Designing a minibinder for an SCP2 domain-containing protein from Chitinophaga

Target sequence: MELTEIFDQMRVQVEDMDPIQAKMKLVMGEHIFLIDGTGEKNIISQDDVEANCVVKTDLNTFYKMKSGKLNPILALMEGKINIDGSMGLAFKMKSLLA

Starting binder: DEEREEIAELLSELLDKVSAEEIDEAAAKAKKKKGKGKKAQRIIAKKIKKAKSPKELVKLLKKLIKEAGGDKSQLAIIAIVFIQYLMNN

Predicted complex (target, then binder):
């Protein structure tokens, strides 16, 4: 599955959620997905701006999680994910990585 | 390893039961040097360090979740302490 297809899936997923009242940035190698939930809806983009929560991983780990081959909590325990800022927001949004 | 996967599943289910605010409060308490929240975290951390196998960690995690009895603050503390320990060990 291409990153653009995953982006589109995540856009639908975050739009179905209540606004997270924050910004969350997912960094996957050189790629960035920003979820801006500060308005009336959660909006996903590729903007590289400051966020309340930054979740970093590499592309291989991201693909394994999205394909159901790796539990995101296990990936975190194995040091394959780094979380800067709000851990609570990261865990609330962990379904985006599965 | 089967036990690490079981721990991750238990923690994932536990995290679904607590709010982002409760997790962030537990994480903030982990950084403080004093307070009642710090005492609870130290007790859990000591029990984790005494576990000699992944199977013992699974048993400890299940026991702590049961003892919390639905207390969201305590569940958040358990999740944070286990995750932080496992990230470093």
């Amino acid at each position: 599955m291409e990153l653009t297809e995953i982006f589109d899936q995540m856009r639908v997923q975050v739009e179905d959620m209540d606004p997270i009242q924050a910004k969350m940035k997912l960094v996957m190698g050189e790629h960035i997905f920003l979820i801006d939930g500060t308005g009336e809806k959660n909006i996903i983009s590729q903007d590289d701006v400051e966020a309340n929560c930054v979740v970093k991983t590499d592309l291989n780990t991201f693909y394994k999680m999205k394909s159901g081959k790796l539990n995101p909590i296990l990936a975190l325990m194995e040091g394959k994910i780094n979380i800067d800022g709000s851990m609570g927001l990261a865990f609330k949004m962990k379904s985006l990585l599965a | 390893d089967e036990e690490r996967e079981e721990i991750a599943e238990l923690l994932s289910e536990l995290l679904d039961k607590v709010s982002a605010e409760e997790i962030d409060e537990a994480a903030a308490k982990a950084k403080k040097k004093k307070g009642k929240g710090k005492k609870a975290q130290r007790i859990i951390a000591k029990k984790i360090k005494k576990a000699k196998s992944p199977k013992e960690l699974v048993k400890l995690l299940k026991k702590l979740i049961k003892e919390a009895g639905g207390d969201k603050s305590q569940l958040a503390i358990i999740a944070i302490v286990f995750i932080q320990y496992l990230m470093n060990n």

All structures and outcomes here are computed, with binding judged by a model's score rather than by experiment.

What does Ser12Asp + Ala20Val + Ile23Val + Met87Gln do to the binder? In that order, the original residues touch the target's Lys94; Gly88 and Lys92; Met87, Gly88 and Phe91; and Leu76.

Prediction: The mutant is superior by the score and becomes the parent sequence. Asp12 forms a salt bridge with target Lys94 and a hydrogen bond with Asn71. Val20 adds target Leu89, Val23 keeps the existing contacts, and Gln87 hydrogen-bonds to target Leu76's backbone. Charge pairing and fuller packing probably help, though no edit is isolated.

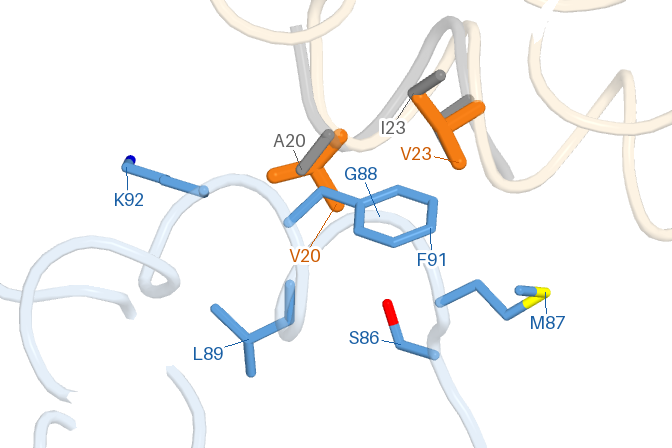
Ile23Val and Ala20Val near target Gly88, Leu89 and Phe91, with old side chains gray, new ones orange and target residues blue. Dashes in these pictures mark polar contacts in a single prediction; the discussion ignores those that don't recur across predictions.

How does Ala8Thr + Val23His + Ala27Leu + Leu86Glu compare? Ala8 rests on target Ile73 and Leu74, Val23 on target Met87, Gly88 and Phe91, and Leu86 on target Met77. Ala27 grazes target Met87.

Prediction: It is inferior, so the parent stays. Thr8 adds target Asn71 and Leu27 settles against target Met87, but His23 and Glu86 put polar groups on greasy surfaces, a plausible cost.

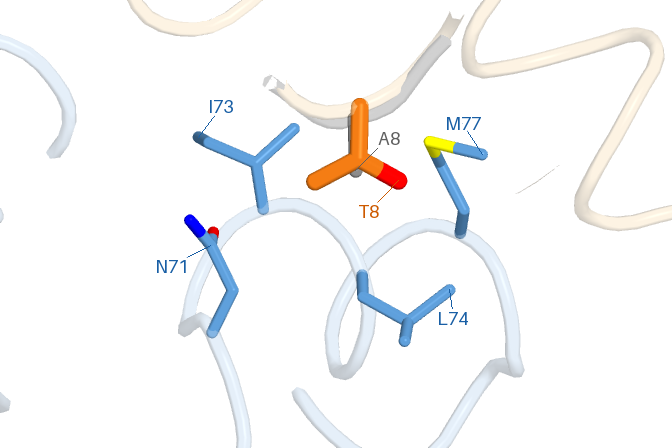
Ala8Thr beside target Asn71, Ile73 and Leu74.

What follows from Ala8Pro + Asp12Asn + Leu15Val + Asp24Glu? Ala8 and Leu15 cover target Ile73, Leu74 and Phe91. Asp12 pairs with target Lys94, while Asp24 hydrogen-bonds to target Ser86 and the backbone of Met87 and Gly88.

Prediction: The score marks it as far inferior. Asn12 cannot make the salt bridge, and Glu24 loses the bond to target Met87. Proline may also distort the binder's first helix.

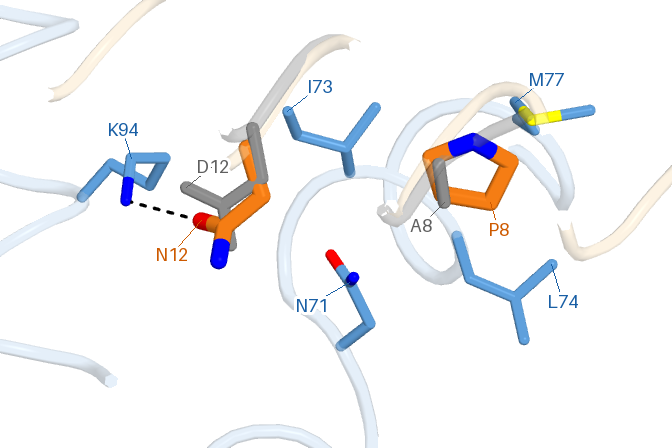
Ala8Pro and Asp12Asn near target Asn71, Ile73 and Lys94.

Does Arg4Lys + Lys38Gly + Ser73Ala + Gln87Lys matter? Arg4 brushes target Leu74, Met77 and Glu78, and Gln87 bonds to target Leu76's backbone. Binder Lys38 and Ser73 have no stable target partner.

Prediction: The two are about level, and the parent is kept. Lys87 bonds to target Ile81's backbone instead, suggesting that another long hydrogen-bond donor can serve here.

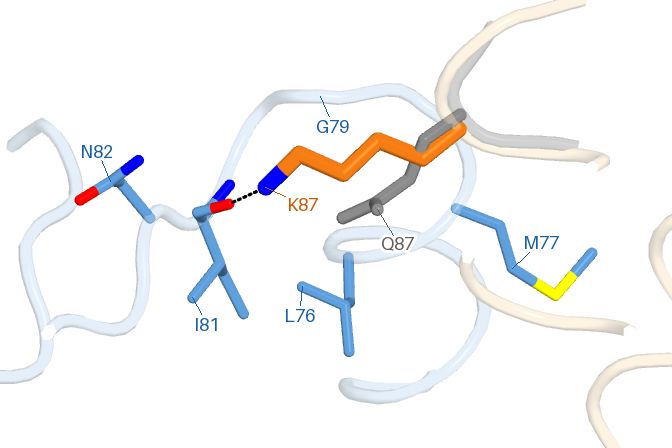
Gln87Lys near target Leu76 and Ile81.

What about Leu11Glu + Val23Asn? Leu11 lies against target Ile73, and Val23 against target Met87, Gly88 and Phe91.

Prediction: This mutant is far inferior, and the model cannot place it reliably on the target. There are no trustworthy new contacts to read, but burying polar side chains against a hydrophobic face is probably costly.

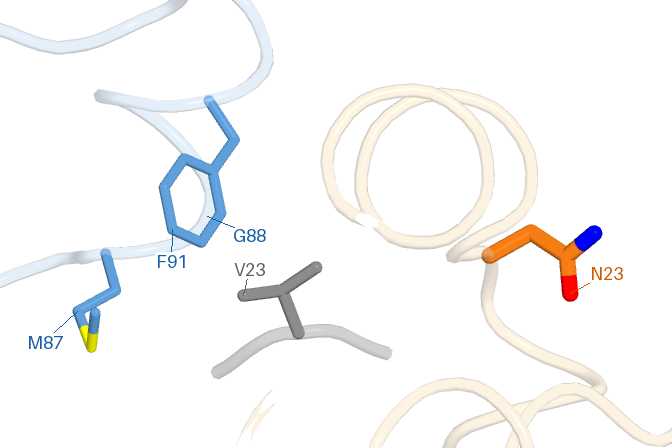
Val23Asn laid onto the parent's pose, near target Met87, Gly88 and Phe91.

Where does Glu9Ala + Asp12Ser + Asp24Trp + Gln87Tyr lead? Glu9 skims target Asn71. The other residues hydrogen-bond to target Asn71, the Ser86 to Gly88 stretch and Leu76, respectively, and Asp12 also pairs with Lys94.

Prediction: By the score, it is far inferior. Ser12 hardly reaches the target, Trp24 trades hydrogen bonds for packing, Tyr87 shifts to target Ile83's backbone, and binder Val20 loses its contacts. Aromatic bulk seems a poor substitute for the polar anchors.

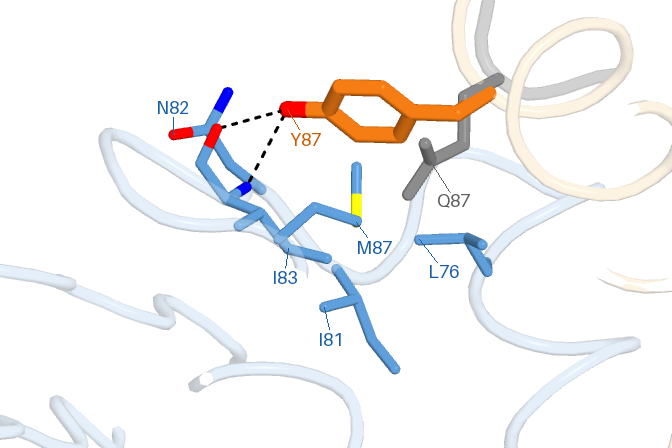
Gln87Tyr near target Leu76, Ile83 and Met87, with the old binder laid onto the new pose.

How does the binder take Arg4Lys + Glu9Ser + Val23Ile + Asp24Ser? Arg4 and Glu9 touch the target only lightly. Val23 and Asp24 both meet target Met87 and Gly88, with Val23 also on Phe91 and Asp24 on Ser86.

Prediction: The result is far inferior. Ile23 retains only target Phe91, and Ser24 makes none of aspartate's hydrogen bonds. Since isoleucine fits well in the starting design, the shorter, uncharged serine is the likelier cause.

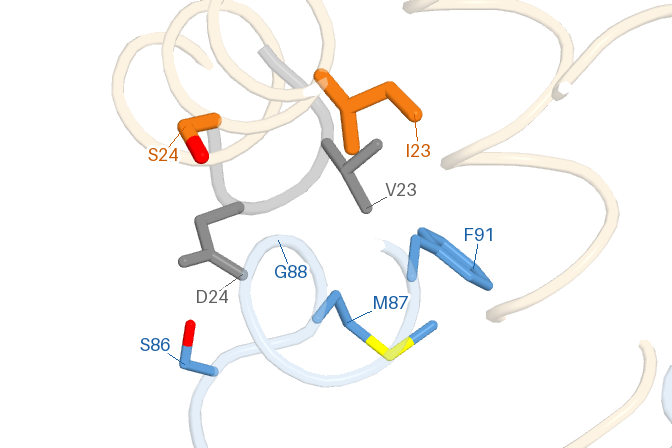
Val23Ile and Asp24Ser beside target Ser86, Met87, Gly88 and Phe91.

What is the effect of Asp24Glu + Gln87Phe? Asp24 hydrogen-bonds along target Ser86 to Gly88, while Gln87 bonds to target Leu76 and leans on Met77.

Prediction: It proves far inferior to the parent. Glu24 preserves the hydrogen bonds, but Phe87 cannot donate one from its side chain and touches only target Gly79. That loss may matter, as may glutamate's extra length.

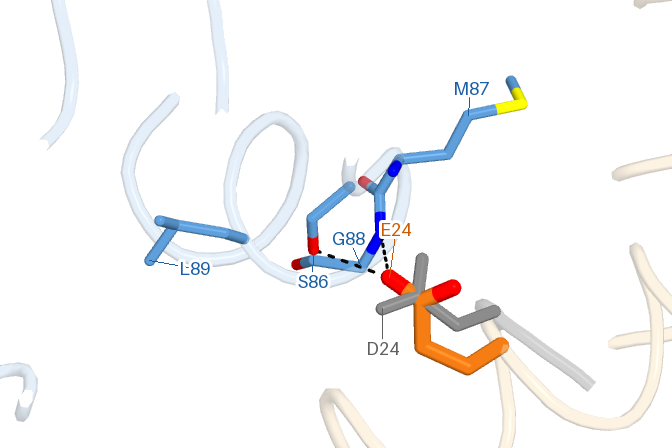
Asp24Glu beside target Ser86, Met87 and Gly88.

How does Arg4Ala + Asp12Glu + Val20Ala + Asp24Asn fare? Arg4 is peripheral, Asp12 engages target Asn71 and Lys94, Val20 covers target Gly88, Leu89 and Lys92, and Asp24 bonds along target Ser86 to Gly88.

Prediction: The score finds it inferior. Asn24 keeps the hydrogen bonds, but Glu12 lacks the salt bridge and Ala20 reaches only target Gly88. Side-chain length appears to matter even when charge is conserved.

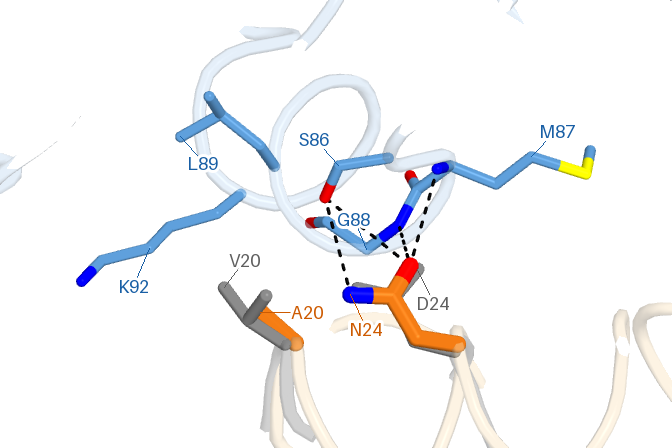
Asp24Asn and Val20Ala near target Ser86, Gly88, Leu89 and Lys92.

What comes of Glu5Tyr + Ile7Leu + Leu11Phe + Asp16Tyr? Glu5 grazes target Leu74, Ile7 and Leu11 sit on target Met77 and Ile73, and Asp16 forms a salt bridge with target Lys94.

Prediction: A far inferior mutant results. Tyr5 rests on target Leu74 and Phe11 adds Met77, but Tyr16 finds no lasting partner. The extra packing may not repay the lost charge pair.

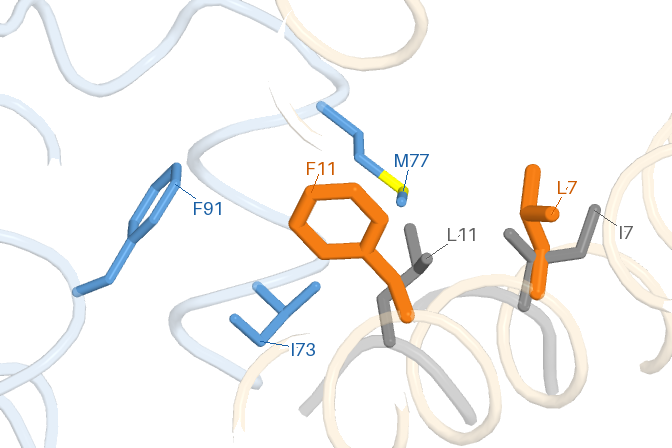
Leu11Phe and Ile7Leu near target Ile73, Met77 and Phe91.

And Ile7Phe + Leu15Trp? Ile7 contacts target Met77, and Leu15 contacts target Phe91.

Prediction: This pair is far inferior by the score. Both rings keep those partners, and Trp15 adds target Lys94. However, binder Asp12 loses its bond to target Asn71 and Val23 leaves target Phe91, suggesting that the bulk displaces neighbors.

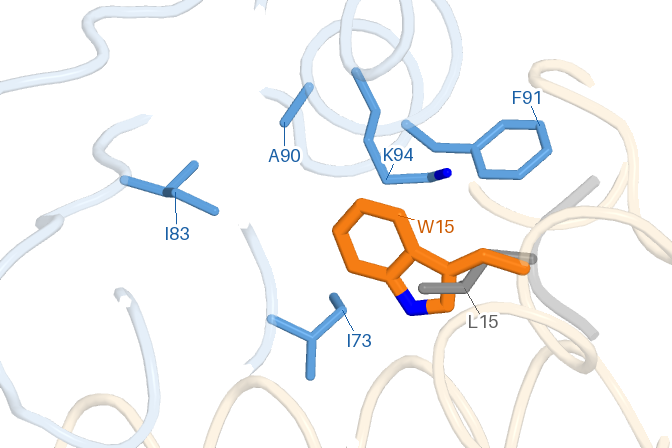
Leu15Trp near target Ile73, Phe91 and Lys94.

What does Lys29Ala + Leu86Met bring? Lys29 makes no persistent target contact, while Leu86 rests against target Met77.

Prediction: Superior by the score, this mutant becomes the parent sequence. Met86 still meets target Met77 and Ala29 remains off the interface, so the contacts do not explain the gain. Flexible methionine might fit more snugly, or alanine might steady its helix.

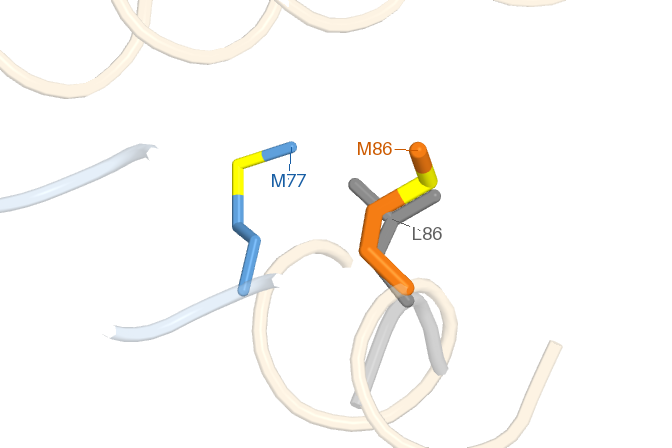
Leu86Met beside target Met77.

Does Ala30Ser + Lys39Arg make a difference? Neither binder residue has a regular partner on the target.

Prediction: The score is essentially unchanged, and the parent stays. The new residues also lie off the interface, which probably explains the tolerance.

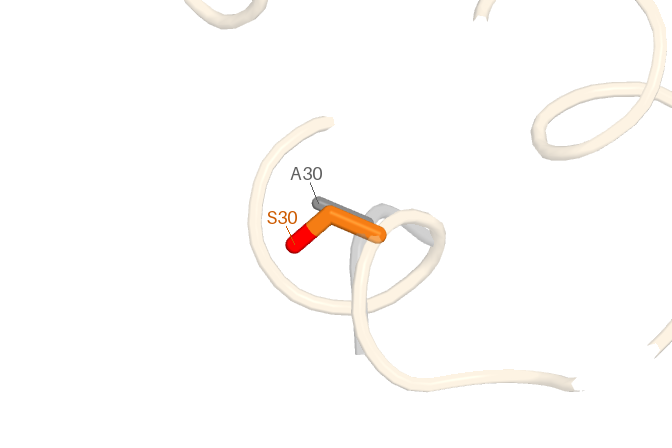
Ala30Ser, with no target residue close enough to draw.

What happens with Asp12Glu + Leu15Phe + Ile80Leu + Ile83Tyr? Asp12 bonds to target Asn71 and Lys94. Binder Leu15 covers target Ile73 and Phe91, Ile80 meets target Met87, and binder Ile83 touches target Leu76 and Phe91.

Prediction: The mutant comes out far inferior. Tyr83 adds target Met77 and Met87, but Glu12 loses its polar bonds, Phe15 leaves target Ile73, and Leu80 makes only glancing contact. The larger rings may crowd the interface.

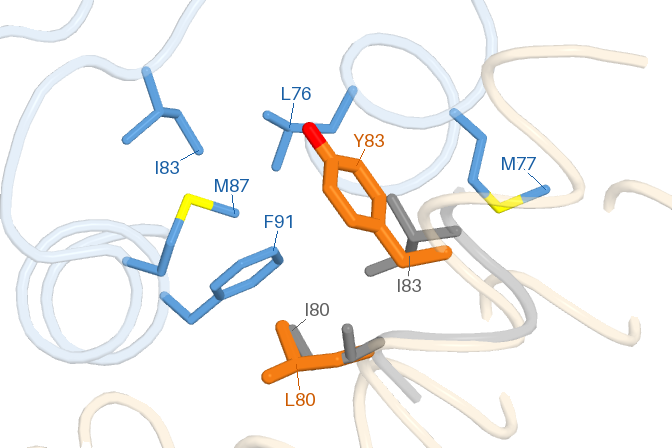
Ile83Tyr and Ile80Leu near target Leu76, Met77, Met87 and Phe91.

How does Gln74Leu + Gln84Lys measure up? Both glutamines sit in the binder's fifth helix without consistently touching the target.

Prediction: It is roughly even with the parent, which is retained. Neither replacement gains a stable contact, so their chemistry probably matters little to the interface.

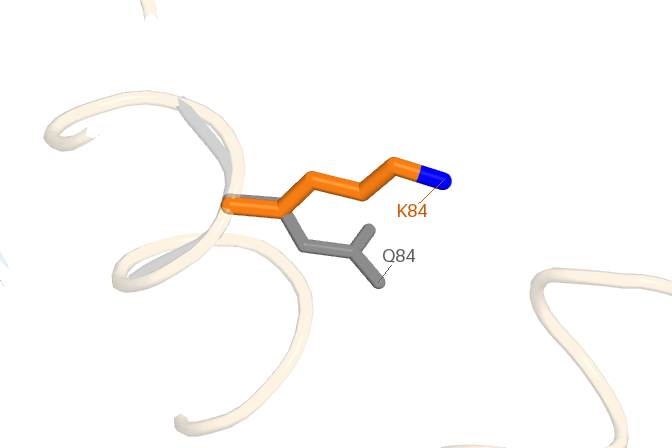
Gln84Lys, with no target residue close enough to draw.

What do we get from Leu11Val + Glu13Asp? Leu11 touches target Ile73, while Glu13 has no steady partner.

Prediction: The score is about the same, and the parent stands. Val11 keeps target Ile73 and adds Met77, which binder Ala8 loses. A smaller aliphatic residue apparently suffices here.

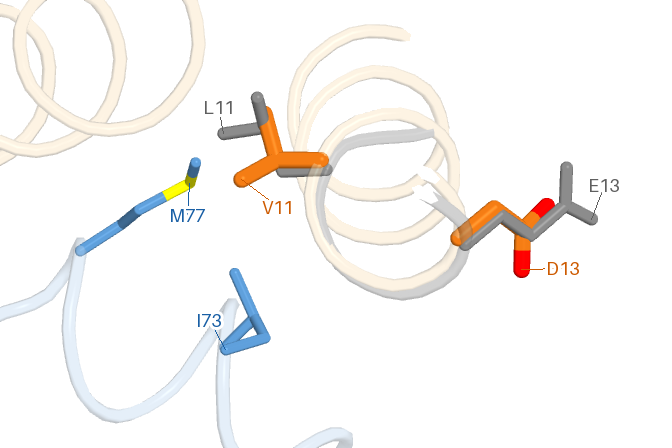
Leu11Val and Glu13Asp with target Ile73 and Met77.

The best design carries Ser12Asp + Ala20Val + Ile23Val + Lys29Ala + Leu86Met + Met87Gln. It is superior to the start by the score, with a confidently predicted interface.

Final binder: DEEREEIAELLDELLDKVSVEEVDEAAAAAKKKKGKGKKAQRIIAKKIKKAKSPKELVKLLKKLIKEAGGDKSQLAIIAIVFIQYMQNN

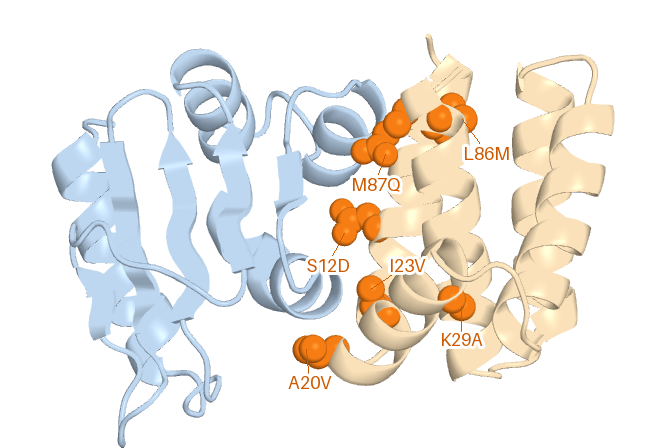
The final complex, with the target pale blue, the binder pale orange and the changed side chains as orange spheres.

The predictions favor modest hydrophobic side chains over the target's Ile73, Leu74, Leu76, Met77, Met87 and Phe91, supplied by binder Ile7, Ala8, Leu11 (or valine), Leu15, Val23, Ile80, Ile83 and Met86. Binder Val20 extends that cover to target Gly88, Leu89 and Lys92.

Around this patch, they favor binder Asp12 and Asp16 facing target Lys94, Asp24 against target Ser86 to Gly88, and a long donor such as glutamine or lysine at binder position 87 to reach the target backbone. They disfavor polar residues on the hydrophobic patch, large aromatics at the interface, proline in the first helix, and replacing the anchoring aspartates. Because the edits come in groups, each single-position preference remains an inference.